The target was the tRNA threonylcarbamoyladenosine biosynthesis protein TsaE.

Target sequence: MEVVAPLVDVESVAKSVIASVRKSAGESAVILLYGELAAGKTTLVSKIVELLGGGVATSPTFSLQQCYGAKLFHYDFYRVDFEEILSLGLIDEFEKSGWHFVEWADKELKVLLLDAGFTLFELNIEASGTKERKYRLKAIDA

Starting minibinder sequence: GLERILRRMLARYRREGDEETARLLEEKIAELKRGEEVVMNHYSVRPNRPVFLNFRYIPPSLQ

Predicted structure:
């Protein structure tokens, strides 16, 4: 999936991401979000959570994880490294059935989850001019 | 925790016939079960796709 859209059209992008993940994954997926600070990662995840019935989303930047019902999980690892993620036991959370949206995942987390057989997607968000973002979603699982 | 993830990897590598990686994972699982620090520096993830995985895990019992 690749889409160029204005920032105000985040809902249409969210619908496209949902459709794409559902097409390629069953009940469980890990979606790694990439983009610079303020690229719109949290805004996009919040809209996806709302569309999937999770209610009003709050940022997990300081809590590391927010859960929305039994099936939606949102992580922000900006403030922690991979060794801290292991020490805090957060790796266990990815075994829960549902969709896991991960902001600021490092390379080691990606490699570990992929090698352990998790279904992974990468979602890249980058600026496209002054008012638009380019969104690219790619499946990585074998 | 980490032990379950490593066991998922071990099962996959055994099915794929990568005995060297499987043996490394068995050693790391044993260290983890003994409550030892686990250091993972290198291993092959898949045939023809070498992967560098580097991490250090300190069990709560050592903190």
């Amino acid at each position: 999936m690749e889409v160029v859209a204005p920032l105000v059209d985040v809902e249409s992008v969210a619908k496209s991401v949902i459709a794409s993940v559902r097409k390629s994954a069953g009940e469980s997926a890990v979606i790694l979000l990439y983009g610079e600070l303020a690229a719109g990662k949290t805004t996009l995840v919040s809209k996806i959570v709302e569309l999937l019935g999770g209610g009003v989303a709050t940022s997990p930047t300081f809590s590391l994880q927010q859960c929305y019902g039994a099936k939606l999980f949102h992580y922000d690892f900006y403030r922690v490294d991979f060794e801290e993620i292991l020490s805090l036991g957060l790796i266990d959370e990815f075994e829960k059935s549902g969709w896991h949206f991960v902001e600021w995942a490092d390379k080691e987390l990606k490699v570990l989850l992929l090698d352990a057989g998790f279904t992974l997607f990468e979602l890249n968000i980058e600026a496209s001019g002054t008012k638009e973002r380019k969104y690219r979603l790619k499946a990585i699982d074998a | 925790g980490l032990e379950r993830i490593l066991r998922r990897m071990l099962a996959r590598y055994r099915r794929e016939g990568d005995e060297e990686t499987a043996r490394l994972l068995e050693e790391k699982i044993a260290e983890l079960k003994r409550g030892e620090e686990v250091v993972m520096n290198h291993y092959s993830v898949r045939p023809n796709r070498p992967v560098f995985l580097n991490f250090r895990y300190i069990p709560p019992s050592l903190q």

All structures and changes in binding described here were computed, and none was measured.

## Candidate 1: G1S, S44A, P50E

The binder received G1S at its N-terminus, S44A in strand 1 and P50E in strand 2. The starting design had no reliable placement on the target, so the old residues had no assignable contacts.

Predicted affinity rose, and this candidate became the current lead. The backbone of S1 hydrogen-bonded to target D92, while A44 and E50 made no lasting contact. Removing proline may have favored a regular strand, but no single swap could be credited.

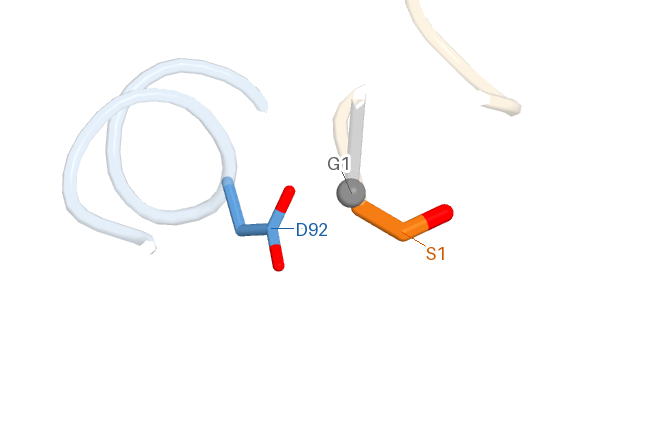
G1S beside target D92, with the old side chain in gray, the new one in orange and target residues in blue. These views use one predicted model apiece and draw its polar contacts as dashes; the text counts only contacts that most of the models share.

## Candidate 2: L2N, M9L, N54D

L2N and M9L changed helix 1, where the backbone of L2 hydrogen-bonded to target D92 and M9 rested against target D115 and A116. N54D changed a strand 2 residue that grazed target F82 and E108.

The candidate was predicted to bind far more weakly and was dropped. It had no dependable bound position. Losing a hydrophobic side chain at position 2 or bringing an acid near target E108 could have contributed.

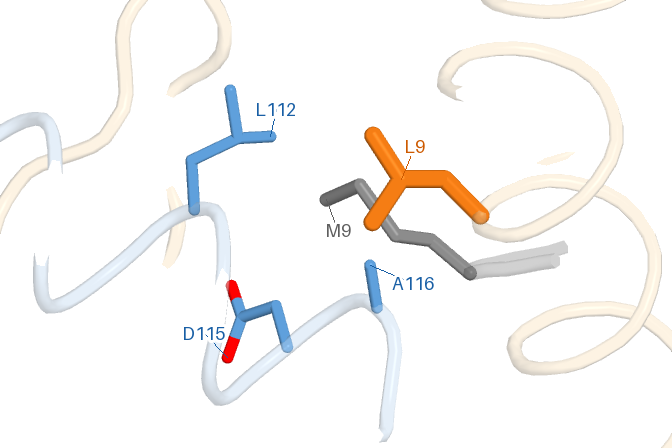
M9L with target L112, D115 and A116.

## Candidate 3: L32V, K33R, F52E

L32V and K33R altered helix 2 residues with no persistent target contact. F52E replaced a strand 2 ring that lay against target K107 and V111.

Predicted affinity was higher, and all three swaps entered the current lead. None of the new residues held a contact, but binder L53 moved from target D115 onto E108, V111 and L112. The strand may have settled differently without the ring, although the swaps were not tested separately.

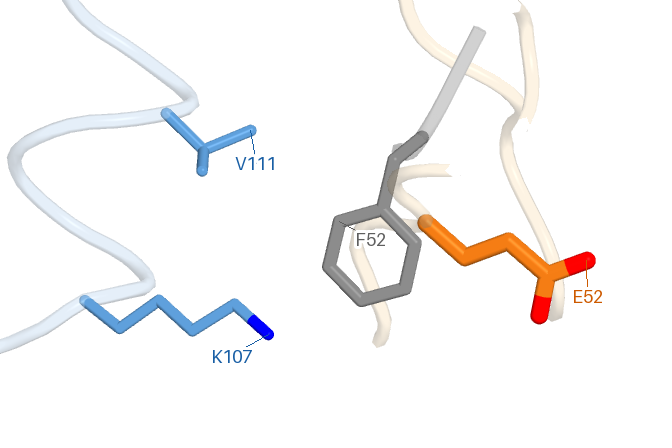
F52E with target K107 and V111.

## Candidate 4: R56Y

R56Y put an aromatic ring into strand 2, at a residue whose backbone hydrogen-bonded to target E83.

Predicted affinity fell sharply, so R56 stayed. The variant could not be placed reliably. A backbone bond does not explain this, since tyrosine can make one too. Arginine's positive charge may have suited the acidic surface nearby.

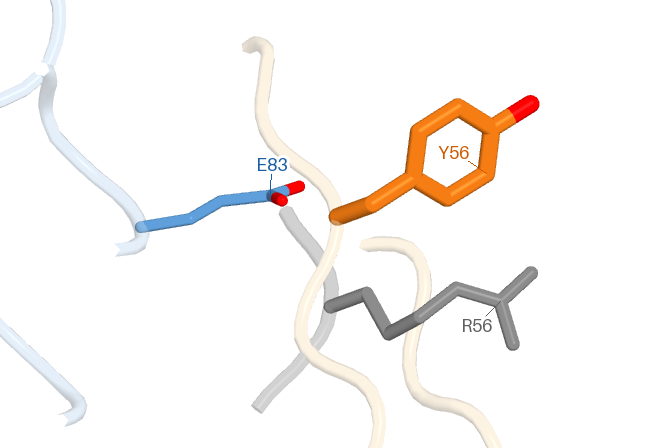
R56Y beside target E83.

## Candidate 5: Y57R

Y57R exchanged a strand 2 tyrosine, which leaned on target L86, for a flexible, charged side chain.

This candidate was predicted to bind much more weakly, and the current lead kept Y57. No convincing complex emerged. A leucine offers only a nonpolar surface, which an aromatic ring probably covered better than arginine could.

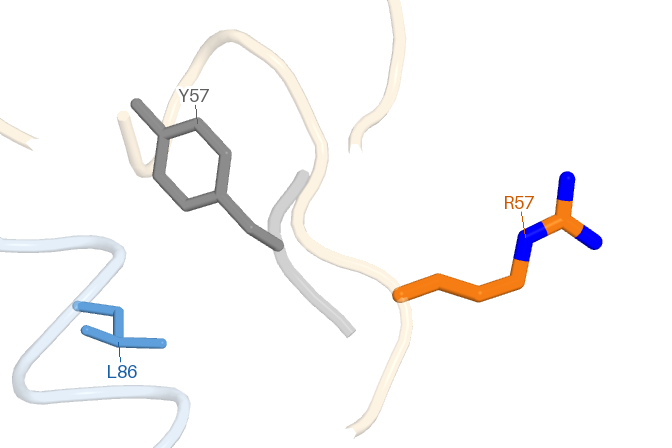
Y57R near target L86, with the variant overlaid on the earlier design's pose.

## Candidate 6: R4K, I5Y, R56Y

R4K and I5Y in helix 1 were combined with R56Y. R4 touched target E95, I5 nestled among target I91, E95, L112 and F118, and the R56 backbone bonded to target E83.

Predicted affinity was far lower, and the swaps were discarded. The binding geometry became uncertain. Tyrosine may have been too bulky at position 5, but R56Y had already caused a large predicted loss alone, so little could be learned about its companions.

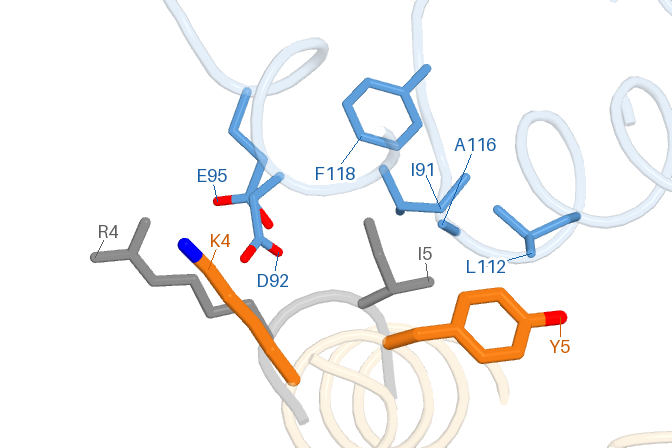
I5Y and R4K with target I91, D92, E95, L112, A116 and F118.

## Candidate 7: R4F, V51Y

R4F and V51Y placed aromatic rings in helix 1 and strand 2. R4 had rested against target E95, and V51 against target V111.

The candidate was predicted to bind more tightly and became the current lead. F4 reached target F94 and F118 as well as E95. Y51 spread over target V111, L114 and D115 and hydrogen-bonded to D115. Elsewhere, binder R46 gained a salt bridge to D115, while R56 lost its bond to target E83. Both rings plausibly buried more nonpolar surface, though their separate shares were unknown.

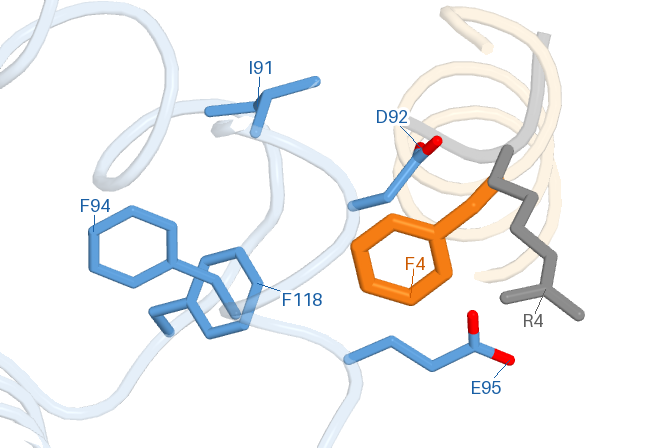
R4F with target I91, D92, F94, E95 and F118.

## Candidate 8: I5T, R12L, E52D

I5T and R12L changed helix 1, and E52D changed strand 2. I5 sat among target I91, L112, A116 and F118. R12 hydrogen-bonded to the target backbone at L114 and D115 and touched G117, while E52 only brushed target V111.

Predicted affinity fell steeply, leaving the current lead unchanged. No bound arrangement could be trusted. Threonine is probably too small and polar for that hydrophobic patch, and a leucine side chain cannot donate arginine's hydrogen bonds. Either could have mattered.

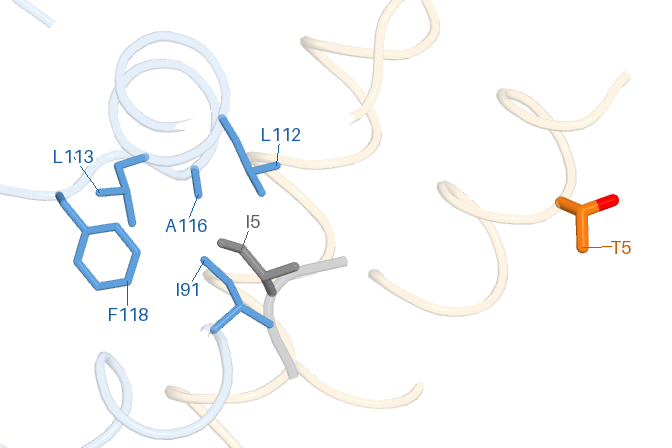
I5T among target I91, L112, L113, A116 and F118, with the variant overlaid on the earlier design's pose.

## Candidate 9: L53I

L53I moved a side-chain branch closer to the backbone in strand 2, where L53 contacted target V111 and L112.

Predicted affinity rose greatly, and I53 was carried into the current lead. It lay against target D115 instead. Binder R46 gained contact with target A142, and binder N48 traded a hydrogen bond to target D141 for a backbone-to-backbone bond with A142. However, binder I5 lost target F118, and binder R49 approached the similarly charged target K110.

These mixed changes do not readily explain so large a gain. Beta-branched residues such as isoleucine favor strands, so the swap may have steadied the local backbone.

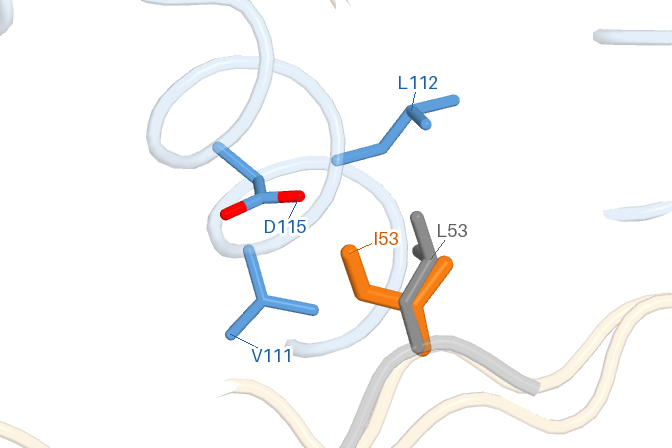
L53I with target V111, L112 and D115.

## Candidate 10: N48E, Y51F, Y57F

N48E added an acid to the loop whose backbone paired with target A142. Y51F and Y57F removed hydroxyls from strand 2, where Y51 covered target V111, L114 and D115, hydrogen-bonding to the last, and Y57 met target L86.

With far lower predicted affinity, the candidate was set aside. It lacked a well-defined position on the target. Losing the Y51 hydroxyl's likely bond was one possible cause, and repulsion between E48 and target D141 was another.

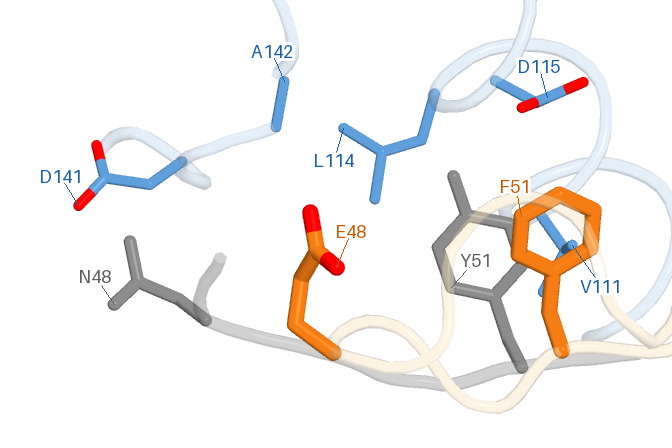
Y51F and N48E with target V111, L114, D115, D141 and A142.

## Candidate 11: H42K

H42K introduced a positive charge in strand 1, where histidine made only glancing contact with target D115.

The variant was predicted to bind far more weakly, so H42 remained. K42 found no stable partner. Binder R46 lost its salt bridge to D115 while R12 gained one, and binder L2 and R12 lost contact with target L86 and G117, respectively. Lysine may have disturbed the arrangement of arginines around D115, but its own contacts offered no explanation.

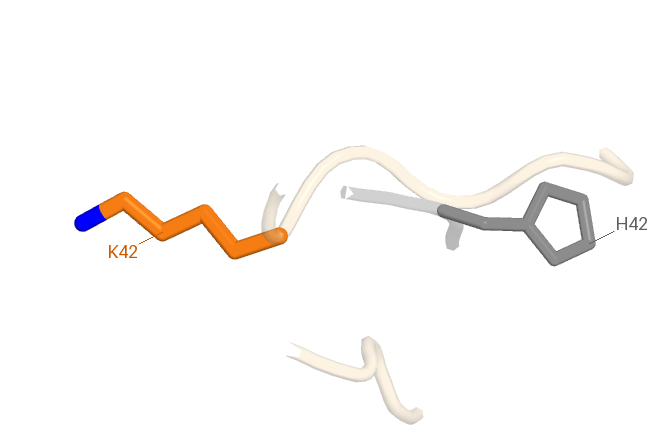
H42K, with the old binder overlaid on the new pose and no target residue close enough to draw.

## Candidate 12: P47L

P47L replaced a proline in the loop between the strands, which just reached target A142.

Predicted affinity was lower, and the current lead retained P47. L47 did contact target L114 and D141, but binder F4 lost target I91 and D92, and binder R46 lost target A142. Proline's rigidity may have held the wider interface in register, outweighing the local packing that leucine added.

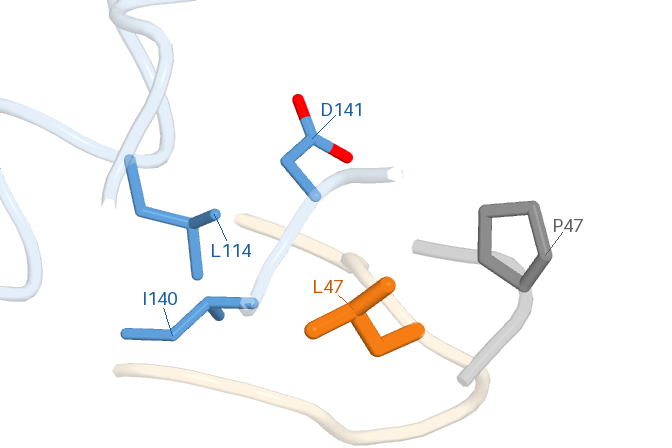
P47L with target L114, I140 and D141, with the old binder overlaid on the new pose.

## Candidate 13: Y51H, F55Y, Y57L

Y51H, F55Y and Y57L all altered strand 2 aromatics. Y51 lay across target V111, L114 and D115, F55 against target F82 and L86, and Y57 against L86.

Predicted affinity fell a long way, and none of the swaps was kept. No reliable complex was found. Histidine and leucine offer less surface than tyrosine, and Y55 brought a hydroxyl to a nonpolar patch, so packing could have suffered anywhere along the strand.

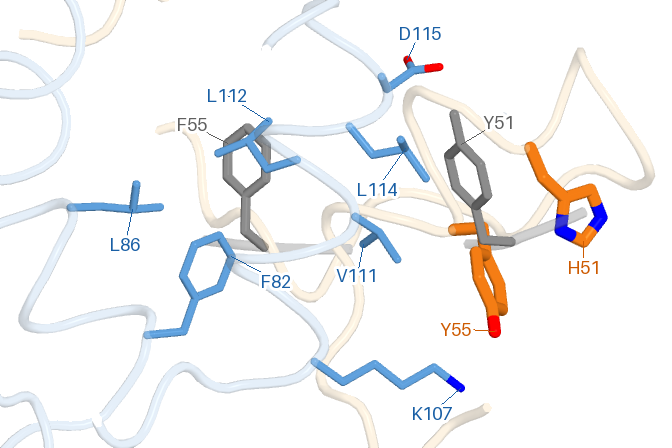
Y51H and F55Y with target F82, L86, V111, L114 and D115, with the variant overlaid on the earlier design's pose.

## Candidate 14: I5N, R8E, Y57R

I5N and R8E in helix 1 accompanied Y57R, next to target L86. I5 contacted target I91, L112 and A116. R8 lay against target A116 and F118 and hydrogen-bonded to the backbone of A116 and G117.

The candidate was predicted to bind much more weakly and went no further. Its placement was unresolved. Y57R had been costly alone in an earlier lead. Asparagine probably also suited the hydrophobic patch poorly, and a charged glutamate side chain cannot donate hydrogen bonds to backbone carbonyls.

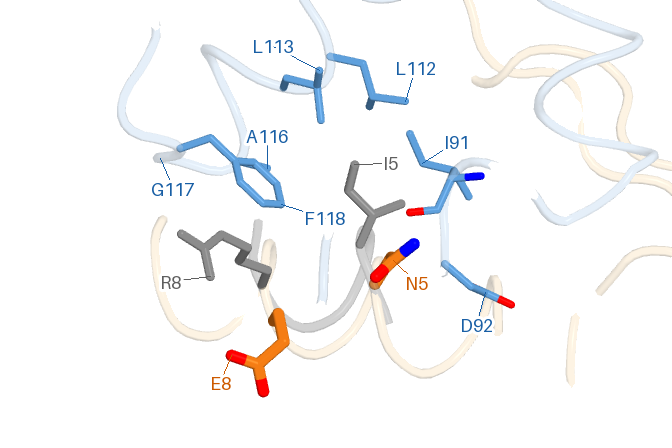
I5N and R8E with target I91, L112, A116, G117 and F118, with the variant overlaid on the earlier design's pose.

## Candidate 15: L2I, F4Y, F55M

L2I and F4Y changed helix 1, and F55M changed strand 2. L2 touched target L86, F4 spanned target I91, D92, F94, E95 and F118, and F55 met target F82 and L86.

Predicted affinity was much lower, and the current lead stood. The variant had no clear binding mode. These sites may depend on exact shape as well as hydrophobicity, though the responsible swap could not be identified.

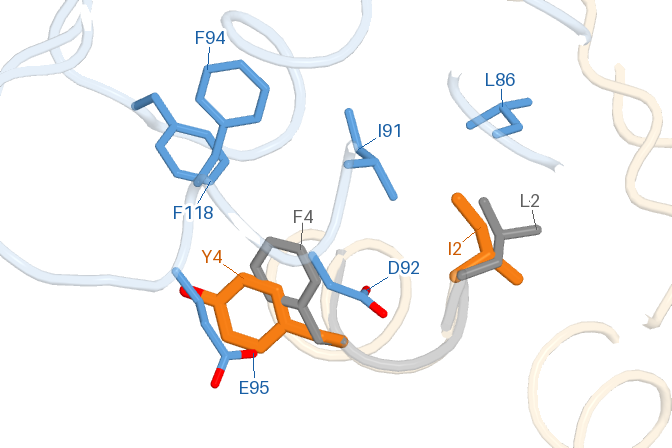
F4Y and L2I with target L86, I91, D92, F94, E95 and F118.

## Candidate 16: F4Q, P47R, E52Q

F4Q removed the helix 1 ring lying against target I91, D92, F94, E95 and F118. P47R in the loop and E52Q in strand 2 changed residues that skimmed target A142 and V111, respectively.

Predicted affinity fell substantially, and the swaps were rejected. Q4 retained only target E95, and binder R8 lost its hydrogen bond to target A116. R47 bonded to the backbone of target A142, while Q52 still only skimmed V111. The lost aromatic packing was a likely cause, although F4Q was not tested alone.

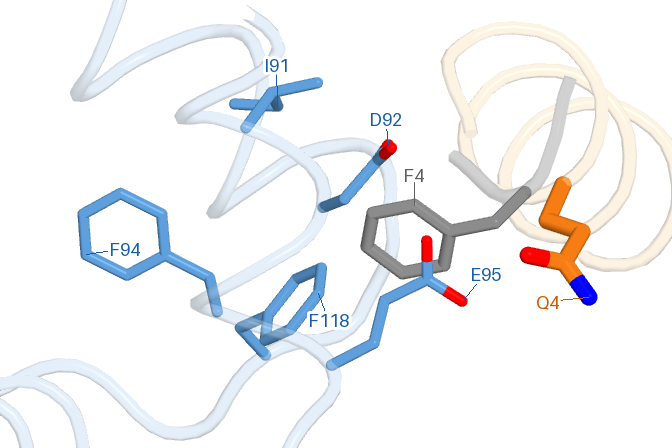
F4Q with target I91, D92, F94, E95 and F118.

## Candidate 17: Y51L, F55L

Y51L and F55L replaced strand 2 rings with leucines. Y51 had covered target V111, L114 and D115, with a hydrogen bond to D115, and F55 had bridged target F82 and L86.

This candidate was predicted to bind far more weakly and was not adopted. L51 kept only V111 and L55 only F82, while binder L2 and F4 also lost contacts. The leucines were probably too small to span the same surfaces.

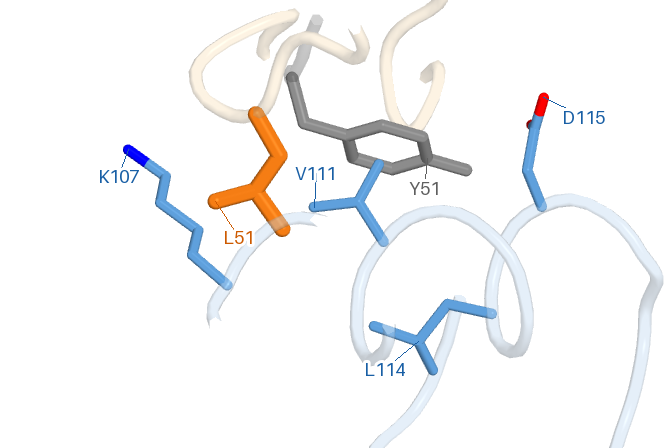
Y51L with target K107, V111, L114 and D115.

## The resulting design

Candidate 9 was the best overall, carrying G1S, R4F, L32V, K33R, S44A, P50E, V51Y, F52E and L53I. It was predicted to bind far more tightly than the starting design, with a confidently modelled interface.

Final sequence: SLEFILRRMLARYRREGDEETARLLEEKIAEVRRGEEVVMNHYAVRPNREYEINFRYIPPSLQ

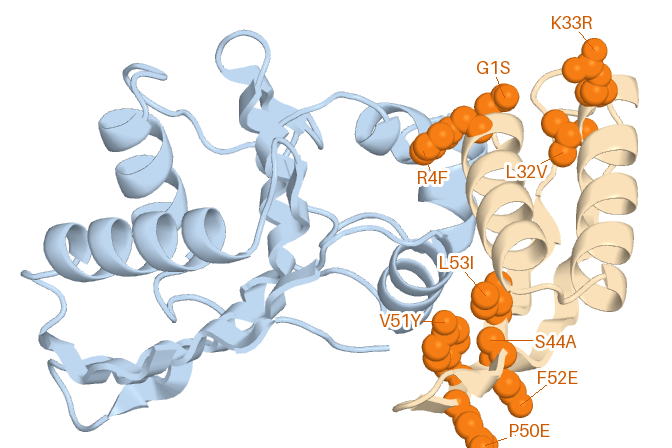
The whole final complex, with the target in pale blue, the binder in pale orange and side chains that differ from the start as orange spheres.

## What TsaE wants from a binder

The predictions favored hydrophobic packing from both helix 1 and strand 2. On the helix, this meant leucine at position 2 against target L86, phenylalanine at 4 against target I91, F94 and F118, and isoleucine at 5 against target I91, L112 and A116. On the strand, it meant tyrosine at 51 across target V111, L114 and D115, phenylalanine at 55 on target F82 and L86, and tyrosine at 57 on L86. Isoleucine at 53 was the only improvement traced to a single swap.

The favored polar contacts centered on the target stretch from L114 to G117. Binder R8 and R12 hydrogen-bonded to its backbone, Y13 and Y51 hydrogen-bonded to target D115, and R46 formed a salt bridge with the same acid. Binder N48 and R49 engaged the target's C-terminal backbone.

Single swaps argued against lysine at binder position 42, leucine at 47, tyrosine at 56 and arginine at 57, so even residues at the fringe of the interface were not free to change. Less directly, the combined swaps argued against shrinking the aromatic side chains at the final interface, making its hydrophobic positions polar, or removing R8 and R12.